Side-chain edits to a minibinder for a C-type lectin domain

The target surface that the binder covers consists of a short strand, the hydrophobic side of a neighbouring helix and a rim of further helix and loop residues. It belongs to C-type lectin domain family 2 member E-like, a protein from the rodent family Cricetidae. All structures and outcomes described here are predictions from a structural model, plausible but untested by experiment.

The target sequence is: SEHTSNWTSSQTSCMELGAHLTHFDSLEELNFLNRLKGYSATWIGLHRKSSEHPWMWTDNTEYNNLVPIRGEGEHAYLSDSGISSGRNYIHKRWICSKPYSYALQCPVVSAC

The 80-residue starting binder is: SEEEIIKELEKLVKELEKAIKEGKSKEEIAKIINKIIEVAQKLEEPKEIEIQSEGYLELIILLGKDGAIFIPGKFKLKSN

Predicted complex (target, then binder):
């Protein structure tokens, strides 16, 4: 079957794997994600409370506007023309990412 | 050895597939995924791991240098 869901359920699904809806910090990473999505619009880990609020990643850090997000929605997704936004309830595919936690769990290697 | 690491990965993948089928808790599933990632990192080459249930692909795990990417279910990529 097809694995599509609304944004909130997509994030919950990622969290069940110990991950989060995907994050990017560079155009290189974004280009890679666009290749992975293929032809299907794909939820990513950006959301906002309204069009008057800044875009935030799922970890509550602010999006740096590396690429503009089009539309008036509160949740961001990858489209063939860039990054767009839509309402939570729309079903799309999604991608999760999980940074390797060994650096986060023990940032001072010598203390471990 | 690399062969021993691959065998351990195969064991963990089967363990994950069973846990998903049996509806184990999200905490238990996350533990198995973390073990898979930890063991797979011992291999220097990038890895793609496919998780299946009842003959259908449920999840792809792509292991990169700085983290893992999870792609839920592959389906109907082509209709022609």
């Amino acid at each position: 079957s097809e694995h599509t869901s609304n944004w909130t359920s997509s994030q919950t699904s990622c969290m069940e794997l110990g991950a989060h809806l995907t994050h990017f910090d560079s155009l290189e990473e974004l280009n890679f994600l666009n290749r992975l999505k293929g032809y299907s619009a794909t939820w990513i880990g950006l959301h906002r409370k309204s069009s008057e609020h800044p875009w935030m990643w799922t970890d509550n850090t602010e999006y740096n506007n590396l690429v503009p997000i089009r539309g008036e929605g509160e949740h961001a997704y990858l489209s063939d023309s860039g990054i767009s936004s839509g309402r939570n309830y729309i079903h799309k595919r999604w991608i999760c990412s999980k940074p390797y936690s060994y650096a986060l769990q023990c940032p001072v290697v010598s203390a471990c | 050895s690399e062969e021993e690491i691959i065998k351990e990965l195969e064991k963990l993948v089967k363990e994950l597939e069973k846990a998903i089928k049996e509806g184990k808790s999200k905490e238990e599933i996350a533990k198995i995924i973390n073990k898979i990632i930890e063991v797979a990192q011992k291999l220097e080459e990038p890895k793609e791991i496919e998780i299946q249930s009842e003959g259908y692909l449920e999840l792809i795990i792509l292991l990169g240098k700085d983290g893992a990417i999870f792609i839920p279910g592959k389906f109907k990529l082509k209709s022609n």

The binder's third strand lies along the target's strand, with backbone hydrogen bonds from binder Ala68 to target Lys98 and from binder Phe70 to target Cys96. Phe70 also packs against target Leu17 and Ala19, while the binder's second helix covers target Glu16, Leu17, Lys98 and Tyr100. Every edit is made in the binder, and each variant is built on and compared with the best design so far, called the template.

The first variant changes isoleucine 69 to valine, at a third-strand position that packs against target Phe32 and Leu36. Adding this edit should make binding much weaker. The model finds no reliable placement for the binder. Valine is one carbon shorter and may fill this hydrophobic patch less well, although that hardly explains so large an effect.

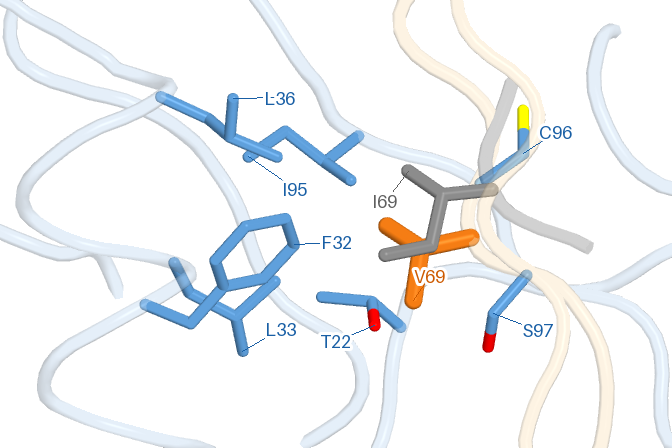
Isoleucine 69 to valine near target Phe32, Leu33 and Leu36, with the old side chain gray, the new one orange and target residues blue. In every panel, a dashed line is a polar contact in that particular model; some don't hold up in repeat predictions, and the text doesn't count them.

The next variant changes isoleucine 69 to alanine and aspartate 66 to asparagine. Asp66, in the loop before the third strand, shares a backbone hydrogen bond with target Tyr100. For this pair, the predicted verdict on binding is unfavorable. Asn66 hydrogen bonds to target Glu29, Ala69 only grazes the hydrophobic patch, and the binder shifts. Among other changes, binder Phe70 loses target Lys98 and binder Pro72 loses its backbone bond to target Arg93. An underfilled patch is a possible cause, but the edits cannot be separated.

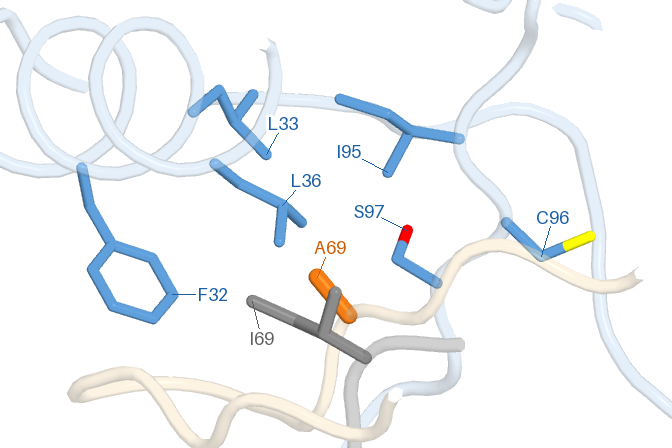
Isoleucine 69 to alanine, with target Phe32, Leu33, Leu36 and Ile95 to Ser97.

Aspartate 66 to asparagine is then paired with glutamate 50 to proline, at a first-strand position with no lasting target contact. What these edits do, in the model, is reduce binding. No dependable complex emerges. Proline lacks a backbone amide hydrogen and could disturb the binder's sheet, though Asn66 may also contribute.

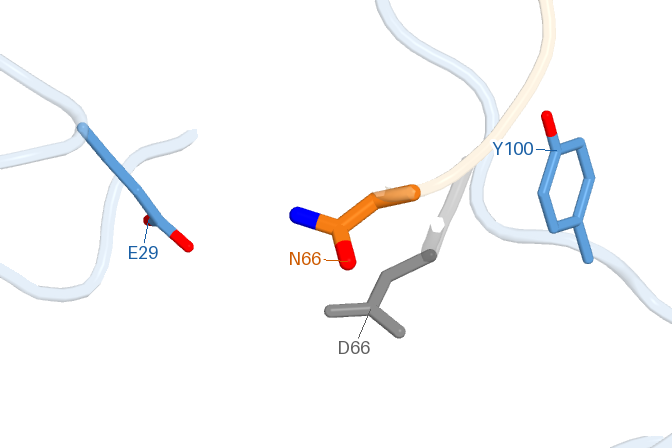
Aspartate 66 to asparagine, overlaid on the template's pose, with target Glu29 and Tyr100.

Another variant changes isoleucine 71 to tyrosine and phenylalanine 75 to lysine. Ile71, on the third strand, rests on target Leu36, and Phe75, in the following loop, on target His3 and Arg93. The sequence containing both edits is predicted to bind far more loosely. Its position on the target is uncertain. Tyrosine may be too bulky beside Leu36, or the positive lysine may sit poorly near Arg93.

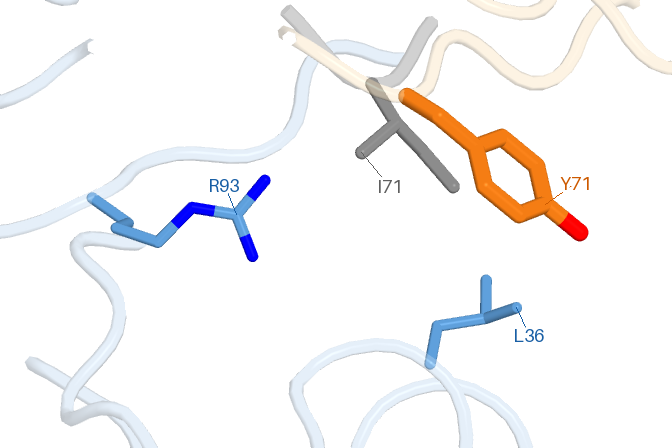
Isoleucine 71 to tyrosine, overlaid on the template's pose, with target Leu36 and Arg93.

Alanine 68 to valine is combined with isoleucine 71 to phenylalanine, altering the residue whose backbone pairs with target Lys98 and the one that touches target Leu36. The computed affinity of this variant comes out behind the template's. Again the binder has no well-defined placement. Extra bulk at either position could hinder the close approach of the two strands.

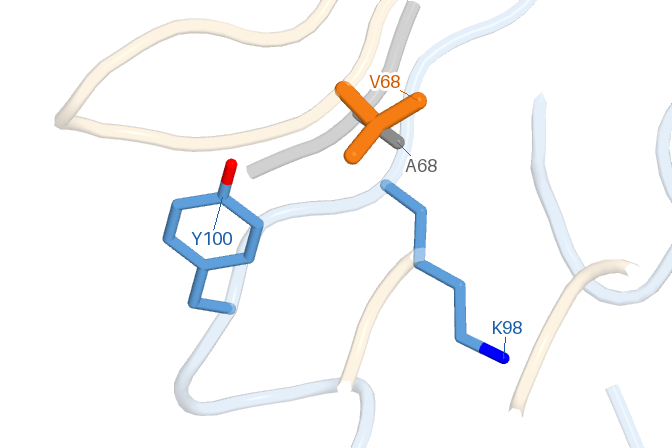
Alanine 68 to valine, with target Lys98 and Tyr100.

The following variant changes aspartate 66 to glutamate, at the backbone link to target Tyr100, and leucine 77 to glutamate, at a loop position without steady target contact. With these edits, the binder is expected to bind much less tightly. The model cannot settle on a complex. A longer acid at 66 might be repelled by target Glu29, or Leu77 might support the binder's own fold.

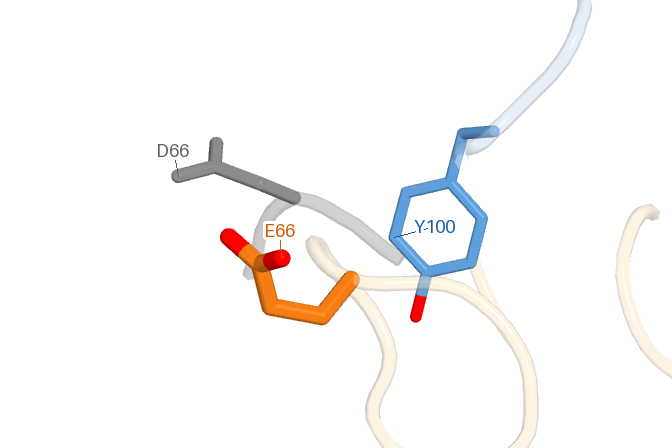
Aspartate 66 to glutamate, overlaid on the template's pose, with target Tyr100.

Aspartate 66 to lysine, made alone, reverses the charge at that same backbone link. Introducing it should make binding weaker. No trustworthy arrangement results, even though lysine could in principle attract target Glu29. Aspartate often stabilizes turns, so its value may lie in shaping the loop.

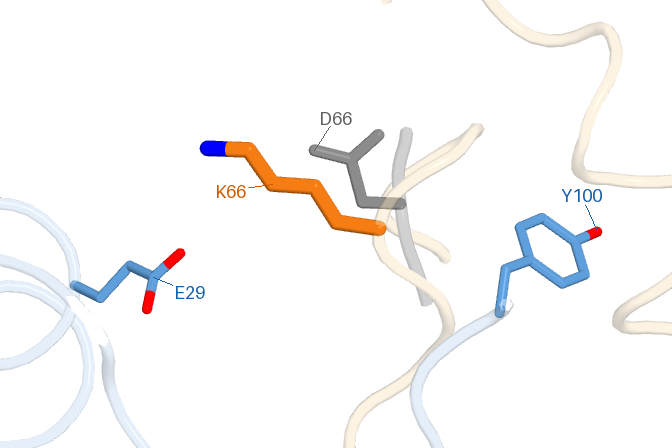
Aspartate 66 to lysine, with target Glu29 and Tyr100.

Glutamine 41 to isoleucine alters a second-helix residue that packs against target Tyr100. Here the computed verdict on binding is unfavorable. Ile41 still touches Tyr100, but the binder moves, gaining contacts with target His3, Leu17 and Cys96 while losing those of binder Ile69 with target Leu36 and binder Pro72 with target Arg93. The branched side chain may seat the helix differently, at a cost to the strand.

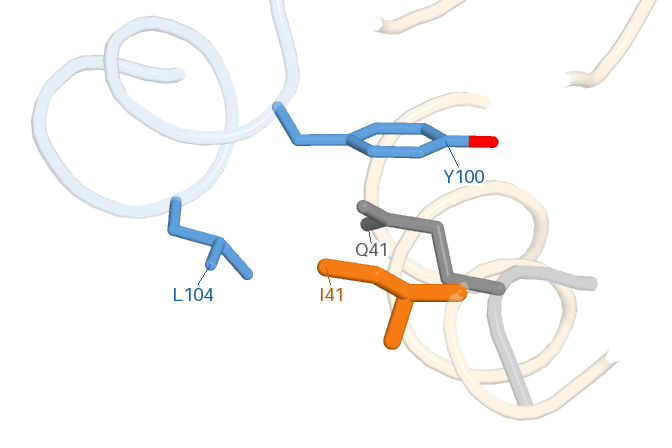
Glutamine 41 to isoleucine, with the old binder overlaid on the new pose beside target Tyr100 and Leu104.

The next variant changes isoleucine 33 to leucine and glycine 67 to arginine. Ile33, in the second helix, packs against target Leu17, and Gly67, on the third strand, makes a backbone hydrogen bond to target Tyr100. What the pair does is boost predicted binding, and this variant becomes the template. Both contacts persist, and Arg67 adds a salt bridge to target Glu29 and a hydrogen bond to the backbone of target His23. Binder Lys74 also meets target His3. A long, positive side chain plausibly suits this polar, acidic spot, although Leu33 may share the credit.

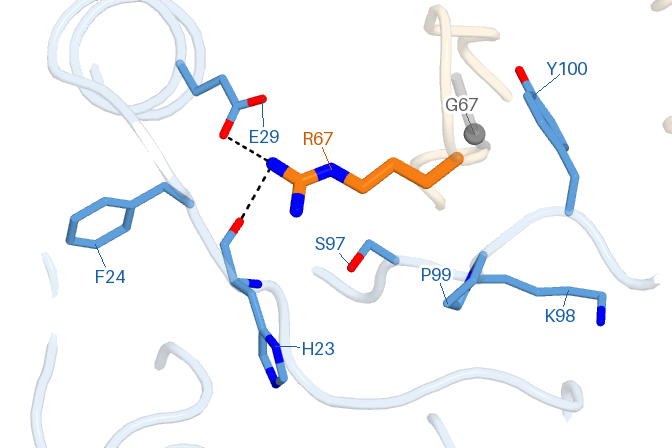
Glycine 67 to arginine, with target His23, Phe24, Glu29 and Ser97 to Tyr100.

Arginine 67 to glycine is then made with aspartate 66 to threonine. Both old residues bond through their backbones to target Tyr100, and the arginine also engages target His23 and Glu29. The sequence containing these edits is modelled as binding far more loosely. The bonds to Tyr100 survive, but the arginine's side-chain interactions are gone. This fits a useful role for Arg67, though the loss of Asp66 could also matter.

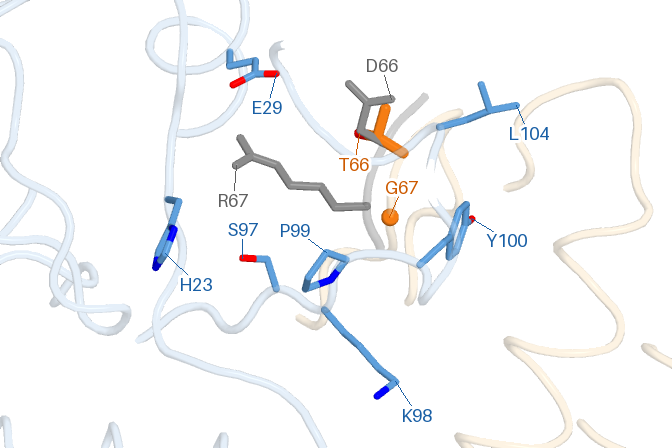
Arginine 67 to glycine and aspartate 66 to threonine, with target His23, Glu29, Ser97 to Tyr100 and Leu104.

Isoleucine 69 to tyrosine returns to the position facing target Phe32 and Leu36. The predicted affinity of this variant comes out ahead, and it becomes the template. Tyr69 keeps both contacts and extends to target Leu33 and Ser97. Binder Arg67 now packs against target His23 and Ser97 and hydrogen bonds to the latter. The ring probably fills space that isoleucine, valine and alanine leave open, and may help position the arginine.

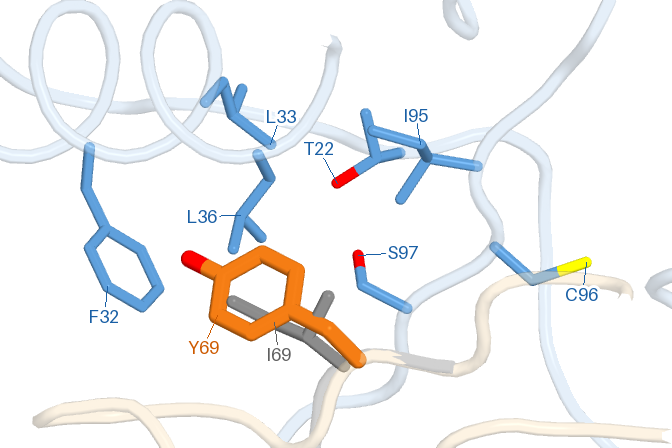
Isoleucine 69 to tyrosine, with target Thr22, Phe32, Leu33, Leu36 and Ile95 to Ser97.

Isoleucine 37 to alanine alters a second-helix residue lying against target Tyr100. With this edit, the binder is expected to bind much less tightly. Ala37 scarcely reaches target Lys98 and Tyr100. Binder Leu63 also loses Tyr100, and binder Phe70 loses target Leu17, although binder Ala30 now touches that leucine. Ile37 thus appears to support a wider hydrophobic cluster.

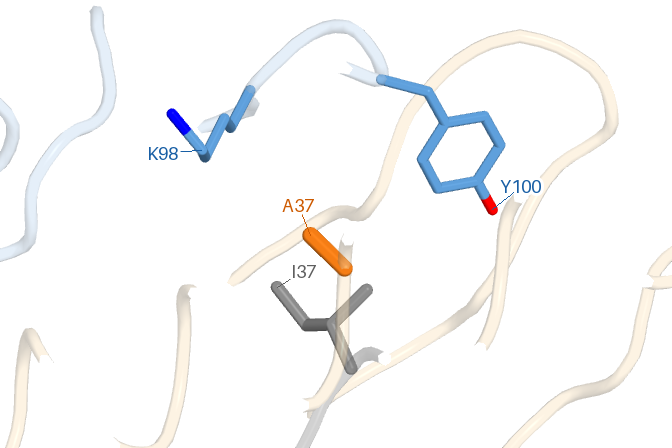
Isoleucine 37 to alanine, with target Lys98 and Tyr100.

Proline 72 to lysine replaces the third-strand residue that packs against target Trp94. Making this edit should leave binding much weaker. Lys72 loses that packing and only brushes target His3. Proline's compact ring probably fits the tryptophan and restrains the backbone in ways a flexible, charged chain cannot.

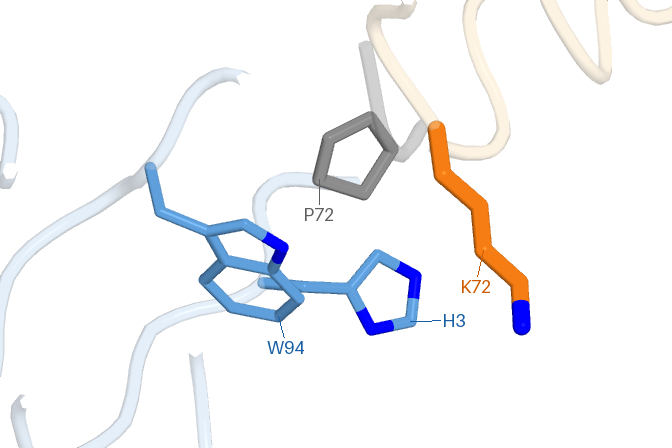
Proline 72 to lysine, with target His3 and Trp94.

Glycine 73 to leucine and phenylalanine 75 to leucine both fall in the loop after the third strand. In this template, Gly73 grazes target His3 and Phe75 grazes target Ser1. The modelled verdict on binding is favorable, and both edits enter the template. Leu73 touches target His3 and Arg93 only lightly, Leu75 makes no steady contact, and binder Arg67 stops packing against target Lys98. The contacts do not explain the gain.

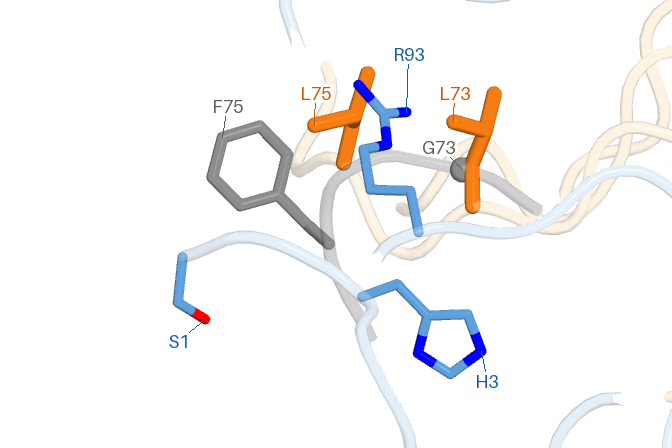
Glycine 73 to leucine and phenylalanine 75 to leucine, with target Ser1, His3 and Arg93.

Leucine 73 to tyrosine alters the residue now brushing target His3 and Arg93. What this edit does is leave predicted binding about as it was, so the template keeps leucine. Tyr73 packs against Arg93, binder Pro72 regains its backbone bond to that arginine, and binder Arg67 again touches target Lys98. Added contact at this rim evidently need not bring a net benefit.

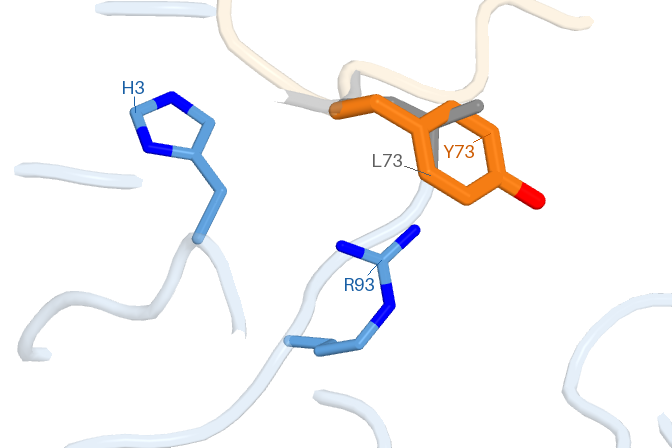
Leucine 73 to tyrosine, with target His3 and Arg93.

Another variant changes aspartate 66 to tryptophan and tyrosine 69 to phenylalanine. Asp66 bonds to the backbone of target Tyr100 and sits near the like-charged target Glu29, while Tyr69 covers target Phe32, Leu33, Leu36 and Ser97. The sequence containing this pair is predicted to bind far more loosely. Trp66 packs against target Glu29 and Val109 but loses the backbone bond, and Phe69 keeps the tyrosine's contacts and adds target Ile95. Binder Arg67 exchanges its hydrogen bond to Ser97 for salt bridges to target Asp25 and Glu29. A distorted loop or the missing tyrosine hydroxyl could be responsible.

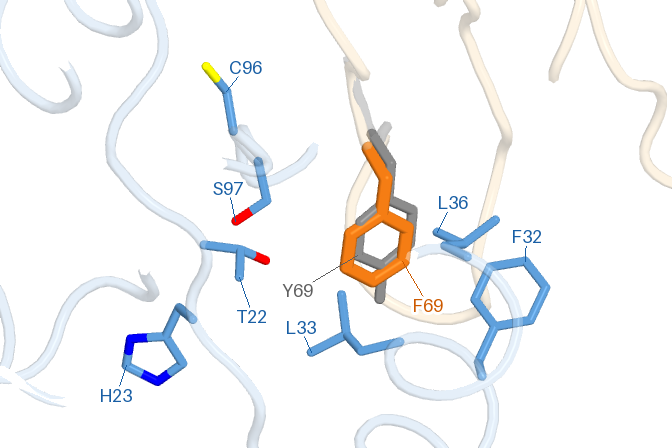
Tyrosine 69 to phenylalanine, with target Thr22, His23, Phe32, Leu33, Leu36, Cys96 and Ser97.

The best design overall therefore carries Leu33, Arg67, Tyr69, Leu73 and Leu75. It is predicted to bind far better than the starting binder, with a confidently modelled interface.

Its sequence is: SEEEIIKELEKLVKELEKAIKEGKSKEEIAKILNKIIEVAQKLEEPKEIEIQSEGYLELIILLGKDRAYFIPLKLKLKSN

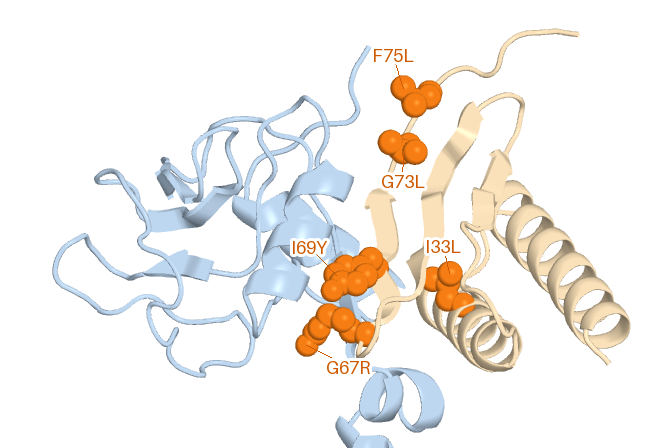
The whole final complex, with the target pale blue, the binder pale orange and the side chains that differ from the start as orange spheres.

The predictions favor a binder that pairs its backbone with target Cys96, Lys98 and Tyr100 and packs closely on either side. On one side, they favor tyrosine at binder position 69 against target Phe32, Leu33, Leu36 and Ser97. On the other, they favor a substantial hydrophobic residue at 37 against target Lys98 and Tyr100, with Leu33 and Phe70 retained over target Leu17. Proline at 72 suits target Trp94. Arginine at 67 appears to suit the polar region around target His23 and Ser97, although its early salt bridge to Glu29 is absent from the final complex. The loop at 73 accepts leucine or tyrosine.

The predictions argue against shrinking binder residues 37 or 69, and against isoleucine at 41 or lysine at 72. They also favor keeping Asp66 despite its acidic neighbour on the target, since every variant replacing it falls behind, though only lysine is tested alone. On weaker evidence from paired edits, Ala68 and Ile71 are best left at their present size.